Interviewer: The starting design is a 71-residue minibinder against a winged helix-turn-helix domain-containing protein from an unclassified Pyramidobacter.

Target: MSAQESINRTAARTQRALVLRHLKSGRTLTQDEAQALYGVRRLAARISELRNDFGFPIKTETVDVGGVSGLARYSLEQTPEDIKKKRAVLQSLLRGDAVEAVPGVSPDELARLVEYLRADGWPVLAIEGKYVLIGVGKEAASDD

Starting binder: SVDISKMSMEEALDYIAKEQKEINEAYEKGTKSPEELLEMAKESRKHIFQFSDKFGFSPVDVLEILSDLNQ

The two are predicted to dock like this:
Amino acid sequence: MSAQESINRTAARTQRALVLRHLKSGRTLTQDEAQALYGVRRLAARISELRNDFGFPIKTETVDVGGVSGLARYSLEQTPEDIKKKRAVLQSLLRGDAVEAVPGVSPDELARLVEYLRADGWPVLAIEGKYVLIGVGKEAASDD
Amino acid sequence: SVDISKMSMEEALDYIAKEQKEINEAYEKGTKSPEELLEMAKESRKHIFQFSDKFGFSPVDVLEILSDLNQ
């Protein structure tokens, strides 16, 4: 594996985190915005990964901007139920030494919510098929 | 051992925030094993629950307050 391929994989992971954090703030995102804000040249690829590999409910809208039609604009569906599930996962991680399951949350939802928490800076370890919260989130959601 | 119930709210938050920074630093630098990190986390979590009980915040709310302080 070349050093460039290793750097590219790290960049893609970082880009997914930046895109996910942007969408979690309640903002929408287009390709031009992703390039300008975060240097993300292949937003659709990052969205596909977030949607298909991690199961995030990312909505795609087709918008017209400045006379250009058919542009994709992405947003994250965040319901009161999703917020409640995030807090339920955190509650379980706080009370348990190692968490395998959370009531009302499927295994696939749990994995997705853990990745959501990790993107938010929460140090969650996966040990022997269980999740362990090591510390509190290191919130760096600066909107300067 | 440390007793959060004997501290003011500000003193308690500062103390627990310091514990959390030490855990985060050790995690990021890889200077501690997962087992050691878990033990540090368990001790700080005890203080989080003491804070929750004394000052009337839910434990998750305390986590979110501490997260904001670590900015």
């Amino acid at each position: 594996m070349s050093a460039q391929e290793s750097i590219n994989r790290t960049a893609a992971r970082t880009q997914r985190a930046l895109v996910l954090r942007h969408l979690k703030s309640g903002r929408t995102l287009t390709q031009d915005e992703a390039q300008a804000l975060y240097g993300v040249r292949r937003l659709a690829a990052r969205i596909s990964e977030l949607r298909n590999d991690f199961g995030f409910p990312i909505k795609t809208e087709t918008v017209d901007v400045g006379g250009v039609s058919g542009l994709a604009r992405y947003s994250l569906e965040q319901t009161p139920e999703d917020i409640k599930k995030k807090r339920a996962v955190l509650q379980s991680l706080l009370r348990g030494d190692a968490v395998e399951a959370v009531p009302g949350v499927s295994p696939d939802e749990l994995a997705r919510l853990v990745e959501y928490l990790r993107a938010d800076g929460w140090p969650v370890l996966a040990i022997e098929g269980k999740y362990v919260l090591i510390g509190v989130g290191k919130e760096a959601a600066s909107d300067d | 051992s440390v007793d959060i119930s004997k501290m003011s709210m500000e003193e308690a938050l500062d103390y627990i925030a310091k514990e959390q920074k030490e855990i985060n630093e050790a995690y990021e630098k890889g200077t501690k094993s997962p087992e050691e990190l878990l033990e540090m986390a368990k001790e700080s979590r005890k203080h989080i629950f003491q804070f929750s009980d004394k000052f009337g915040f839910s434990p998750v709310d305390v986590l979110e307050i501490l997260s904001d302080l670590n900015q």

How does it sit?

Designer: Its three helices cover the target's Leu94, Trp122, Ile134 and Val136, with salt bridges to the target's Arg87 and Lys138. All structures here, and all verdicts on binding, are computed rather than measured. Swaps are always in the binder, and each mutant is built on and compared with the running best.

Interviewer: Take leucine 37 to histidine, leucine 38 to tryptophan and aspartate 61 to asparagine. Is predicted binding stronger or weaker?

Designer: Weaker, with no reliable placement on the target. Leu37 originally rests on the target's Ile134, Leu38 grazes Val132 and Ile134, and Asp61 pairs with Arg87. Added polarity, extra bulk or the lost charge could be responsible.

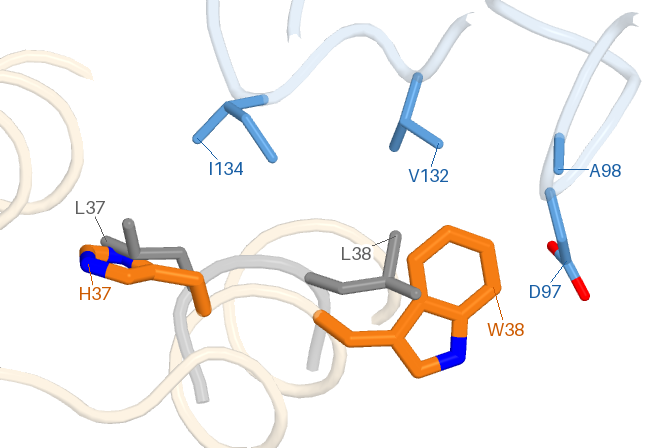
Leucine 37 to histidine and leucine 38 to tryptophan, overlaid on the earlier pose near Val132 and Ile134, with old side chains gray, new ones orange and target residues blue. These views use one predicted model apiece and draw its polar contacts as dashes; the text follows the consensus of the predictions, so the two can differ.

Interviewer: Is asparagine 24 to arginine harmful or helpful?

Designer: Neither, by prediction. Asn24 in helix 1 hardly reaches the target. Arginine hydrogen-bonds to the target's Gly121 and Val136 backbones and lies against Lys138, without evident benefit, so the start stays.

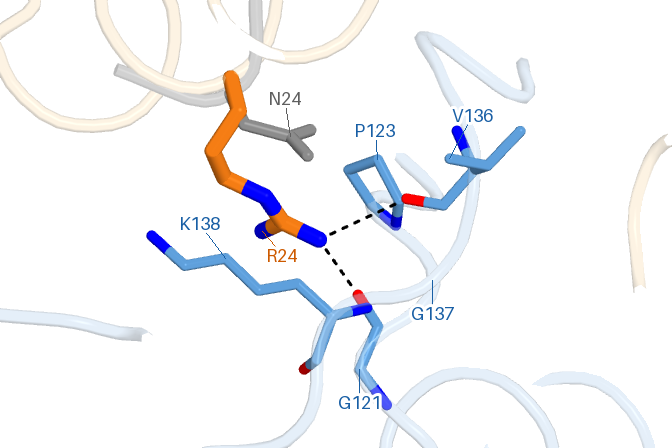
Asparagine 24 to arginine, near the target's Gly121, Val136 and Lys138.

Interviewer: Does serine 58 to aspartate make it stick better?

Designer: Yes, predicted binding improves, making this the running best. The loop serine only brushes the target's Arg87, whereas aspartate forms a salt bridge, a plausible source of the gain. The binder also shifts, bringing its Phe55 and Phe57 to the target's Arg21.

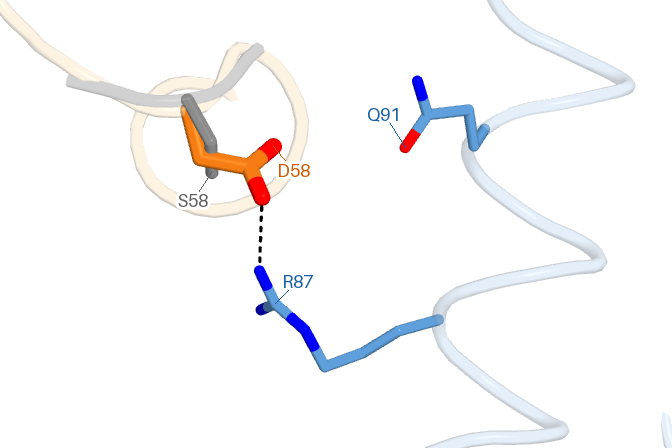
Serine 58 to aspartate beside the target's Arg87, with the old binder overlaid on the new pose.

Interviewer: What is expected from isoleucine 23 to glutamate with glutamate 28 to glutamine?

Designer: Probably improved binding, and both are kept. In helix 1, position 28 trades a salt bridge with the target's Lys138 for a hydrogen bond to Glu139, an acid that should suit a neutral neighbour better. Position 23 only skims Ile134 and Gly135 either way. This mutant cannot apportion the credit.

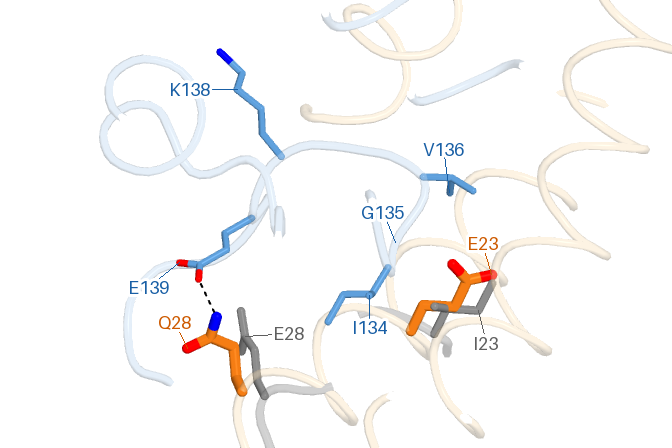
Isoleucine 23 to glutamate and glutamate 28 to glutamine, near the target's Gly135, Lys138 and Glu139.

Interviewer: Is complex formation favoured by glutamine 28 to glutamate with leucine 69 to lysine?

Designer: Strongly disfavoured, in the prediction. Position 28 loses the target's Glu139, perhaps through repulsion, and position 69, in the tail, loses its backbone hydrogen bond to Arg9. Neither finds a stable partner, and the pose moves.

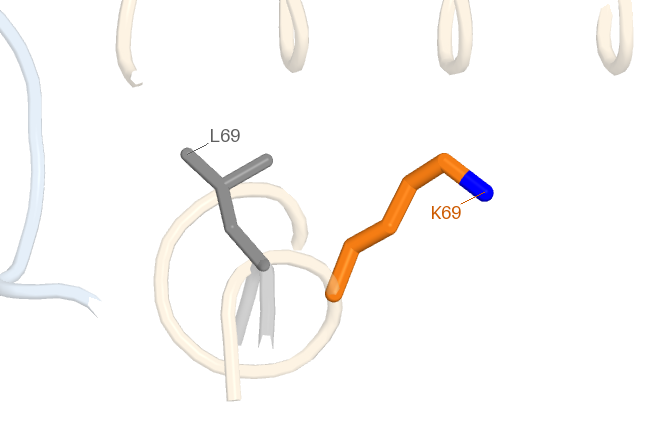
Leucine 69 to lysine, with the old binder overlaid on the new pose and no target residue close enough to draw.

Interviewer: Stronger or weaker with leucine 63 to glutamate and leucine 69 to tyrosine?

Designer: Much weaker, as modelled. Leu63 in helix 3 nestles among the target's Leu94, Trp122 and Val136. Glutamate loses Val136 and puts charge in an oily site, which is probably costly. Tyr69 also changes partners, from Arg9 to Asp53 and Phe54.

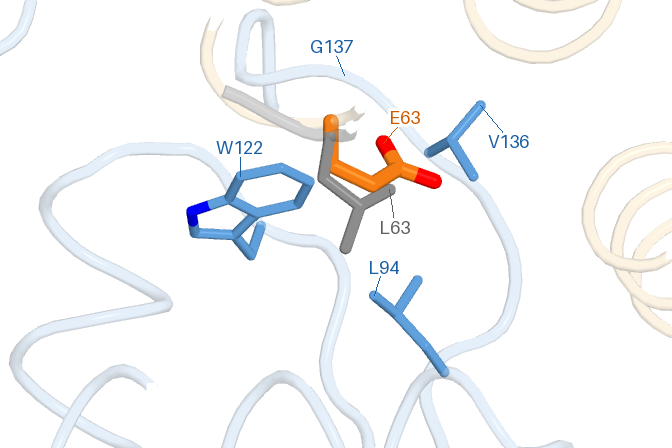
Leucine 63 to glutamate, among the target's Leu94, Trp122 and Val136.

Interviewer: Does returning glutamate 23 to isoleucine harm or help?

Designer: It harms predicted binding, suggesting Glu23 contributed to the earlier gain. Both residues touch the target only lightly around Gly135, so the contacts don't explain why.

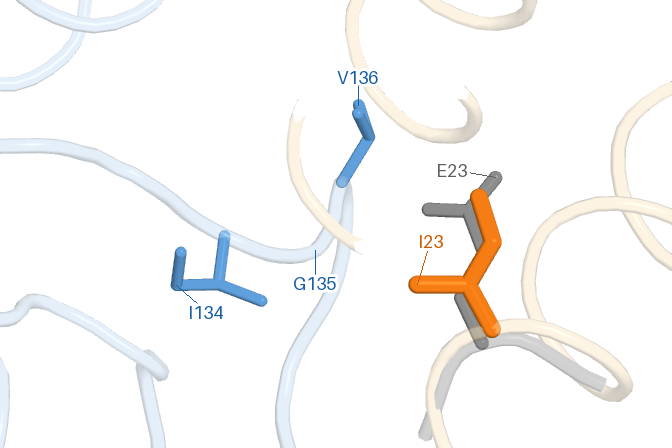
Glutamate 23 to isoleucine, beside the target's Ile134, Gly135 and Val136.

Interviewer: Would lysine 42 to serine, glycine 56 to alanine and leucine 63 to tyrosine improve the hold?

Designer: No, predicted binding is far worse, and no dependable pose emerges. Serine cannot keep Lys42's salt bridge to the target's Asp97, alanine may strain the loop near Arg21, and tyrosine may crowd Leu63's site. Any could be responsible.

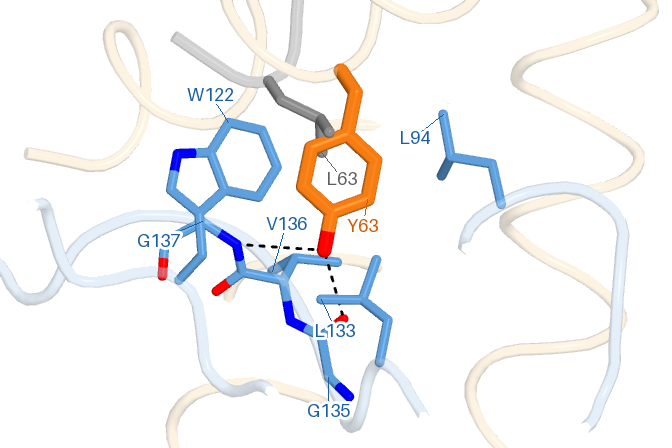
Leucine 63 to tyrosine, near the target's Leu94, Trp122 and Val136.

Interviewer: What should we expect from asparagine 24 to arginine, threonine 31 to serine and glutamate 64 to tyrosine?

Designer: Better predicted binding, and all three join the running best. Glu64 by now lies against the target's Phe56 and Trp122; tyrosine adds Phe54 and Leu90, and a ring should suit that aromatic patch. Arg24 gives up asparagine's hydrogen bond to the Lys138 backbone, and position 31 has no lasting contact. Tyr64 is the likeliest contributor, though it isn't tested alone.

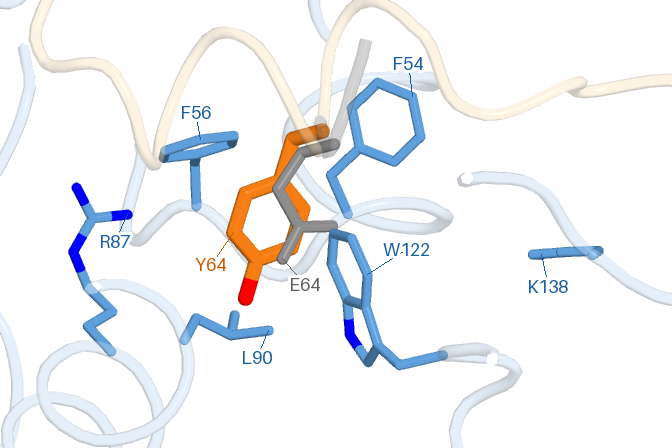
Glutamate 64 to tyrosine, among the target's Phe54, Phe56, Leu90 and Trp122.

Interviewer: Does leucine 13 to glutamine favour or disfavour the complex?

Designer: It is computed to disfavour it heavily. Leu13 in helix 1 leans on the target's Arg13 and Thr14. Glutamine hydrogen-bonds to Thr14, but that apparently cannot replace nonpolar packing. The binder's Asp68 also loses its salt bridge to Arg9.

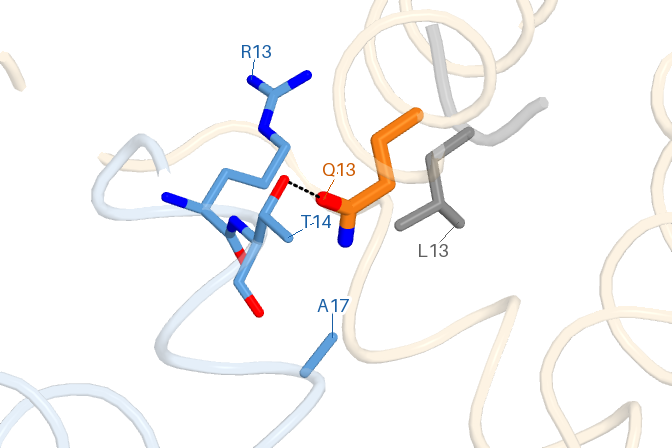
Leucine 13 to glutamine, beside the target's Arg13 and Thr14.

Interviewer: Leucine 38 to glutamine with leucine 66 to phenylalanine: stronger or weaker?

Designer: Weaker, by prediction. Gln38 in helix 2 still meets the target's Val132, but a polar amide probably suits it less. Phe66 presses on Val136, which leucine only grazed, while the binder's Val60 loses the target's Leu90.

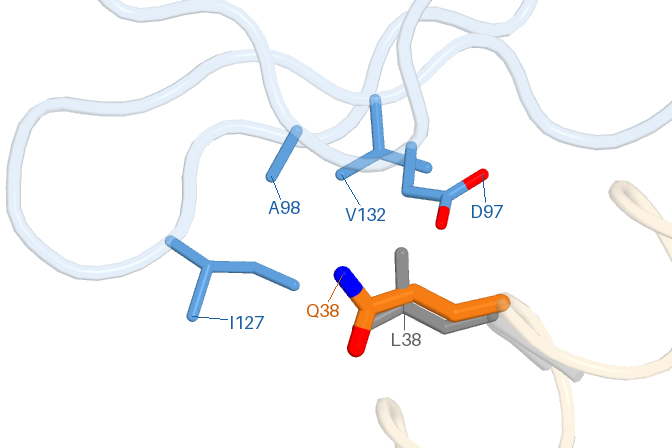
Leucine 38 to glutamine, near the target's Ile127 and Val132.

Interviewer: Are proline 34 to phenylalanine, phenylalanine 49 to isoleucine and aspartate 58 to tyrosine harmful or helpful?

Designer: Very harmful, the predictions say. Position 34 keeps the target's Ile127, but Ile49 holds only Leu94, losing Arg95, and Tyr58 forfeits the Arg87 salt bridge. Those two losses are plausible causes.

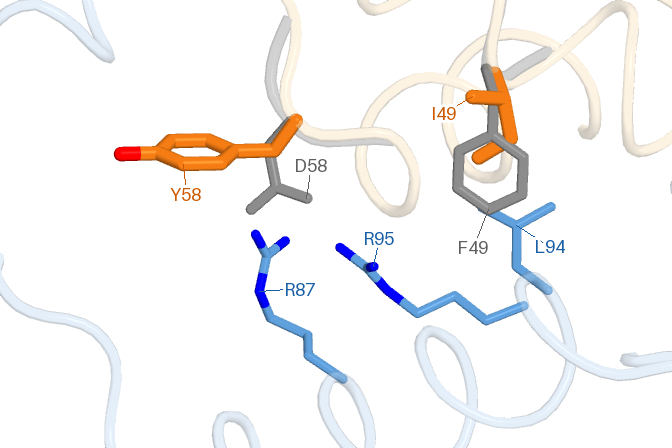
Phenylalanine 49 to isoleucine and aspartate 58 to tyrosine, near the target's Arg87, Leu94 and Arg95.

Interviewer: Does it stick better with phenylalanine 49 to tyrosine, phenylalanine 55 to methionine and leucine 63 to methionine?

Designer: No, modelled binding falls sharply. Tyr49 loses the target's Arg95, and Met63 misses Leu90 and Leu133, which Leu63 now reaches. Met55 preserves the backbone hydrogen bond to Arg21. Even conservative swaps may loosen a close fit.

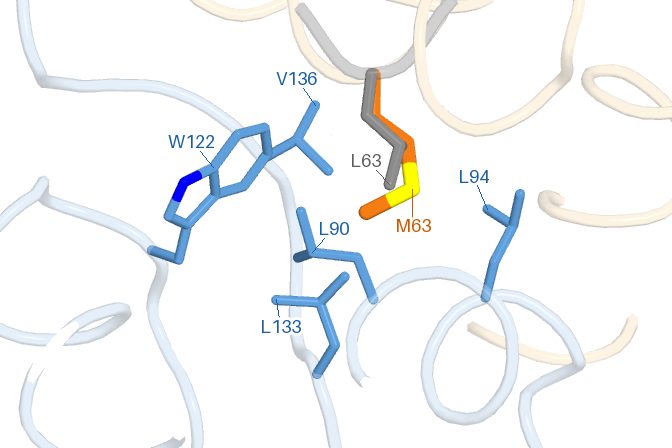
Leucine 63 to methionine, among the target's Leu90, Leu94, Trp122 and Leu133.

Interviewer: What is the likely result of aspartate 58 to glutamate, leucine 63 to phenylalanine and leucine 69 to phenylalanine?

Designer: Greatly diminished binding is predicted. Glu58 keeps the target's Arg87 and adds a salt bridge to Lys24, but Phe63 loses Leu90, and Phe69 trades Arg16 and Glu49 for Lys138. The rings may fit less well than the leucines.

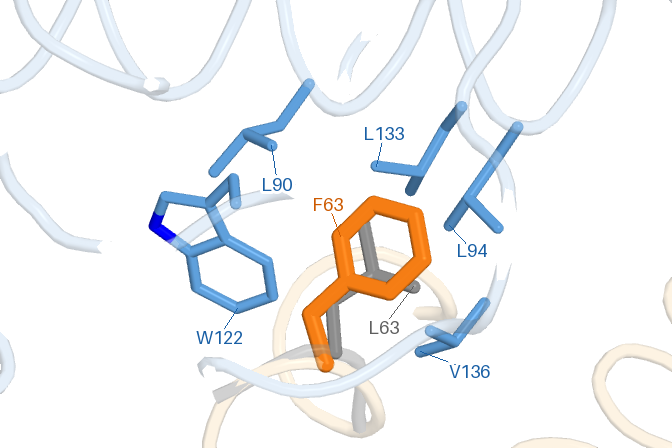
Leucine 63 to phenylalanine, among the target's Leu90, Leu94 and Trp122.

Interviewer: Is complex formation favoured by methionine 9 to glutamate?

Designer: It is expected to be strongly disfavoured. Met9 in helix 1 rests on the target's Leu18. Glutamate finds no steady partner and the binder shifts, suggesting that this hydrophobic contact anchors it.

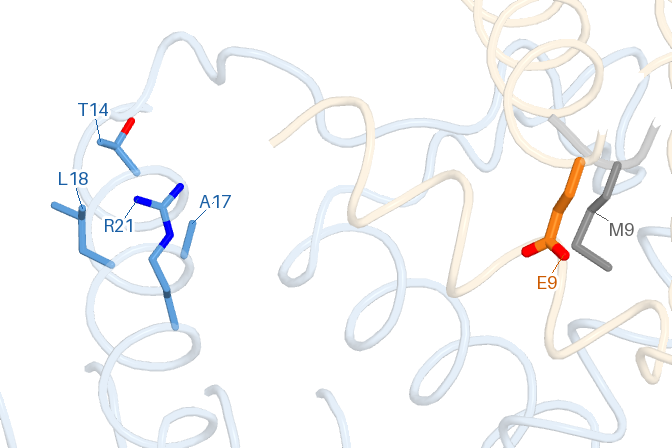
Methionine 9 to glutamate near the target's Thr14 and Leu18, with Ala17 and Arg21 also drawn.

Interviewer: Stronger or weaker with glutamine 20 to leucine, proline 34 to valine and phenylalanine 57 to methionine?

Designer: Stronger, as computed, so all are kept. Leu20 still covers the target's Gly135 and Val136, though without glutamine's backbone hydrogen bond; a nonpolar side chain may suit that surface. Val34 eases off Ile127, and Met57 retains Ala17 and Arg21. The contacts single out no cause.

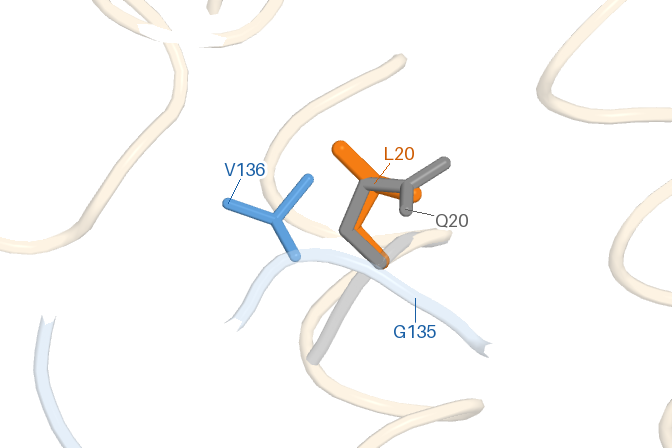
Glutamine 20 to leucine, against the target's Gly135 and Val136.

Interviewer: Which design is best overall?

Designer: That one, predicted to bind far better than the start, with a confidently modelled interface.

Final binder: SVDISKMSMEEALDYIAKELKEEREAYQKGSKSVEELLEMAKESRKHIFQFSDKFGMDPVDVLYILSDLNQ

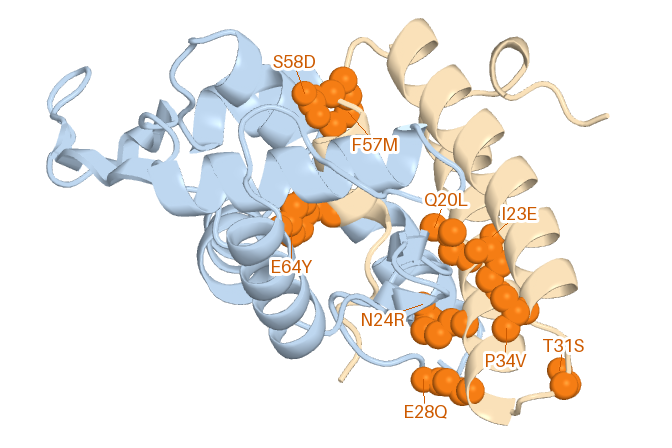
The whole final complex, target pale blue and binder pale orange, with side chains that differ from the start as orange spheres.

Interviewer: So what does this target want?

Designer: The predictions favour nonpolar anchors: the binder's Met9 on the target's Leu18, Leu13 on Arg13 and Thr14, Leu37 and Leu38 around Ile134, Phe49 on Leu94 and Arg95, Leu63 between Leu94, Trp122 and Val136, and Tyr64 on the aromatic patch. Around these, they favour aspartate at 58 facing Arg87, glutamate at 23, and keeping the salt bridges of Lys42 and Asp61.

They argue against glutamate at 9, glutamine at 13 and isoleucine at 23, each tested alone. Every mutant replacing Phe49, Leu63 or Leu69 also fares far worse, though always alongside other swaps. An extra hydrogen bond or salt bridge does not reliably make up for disturbed packing.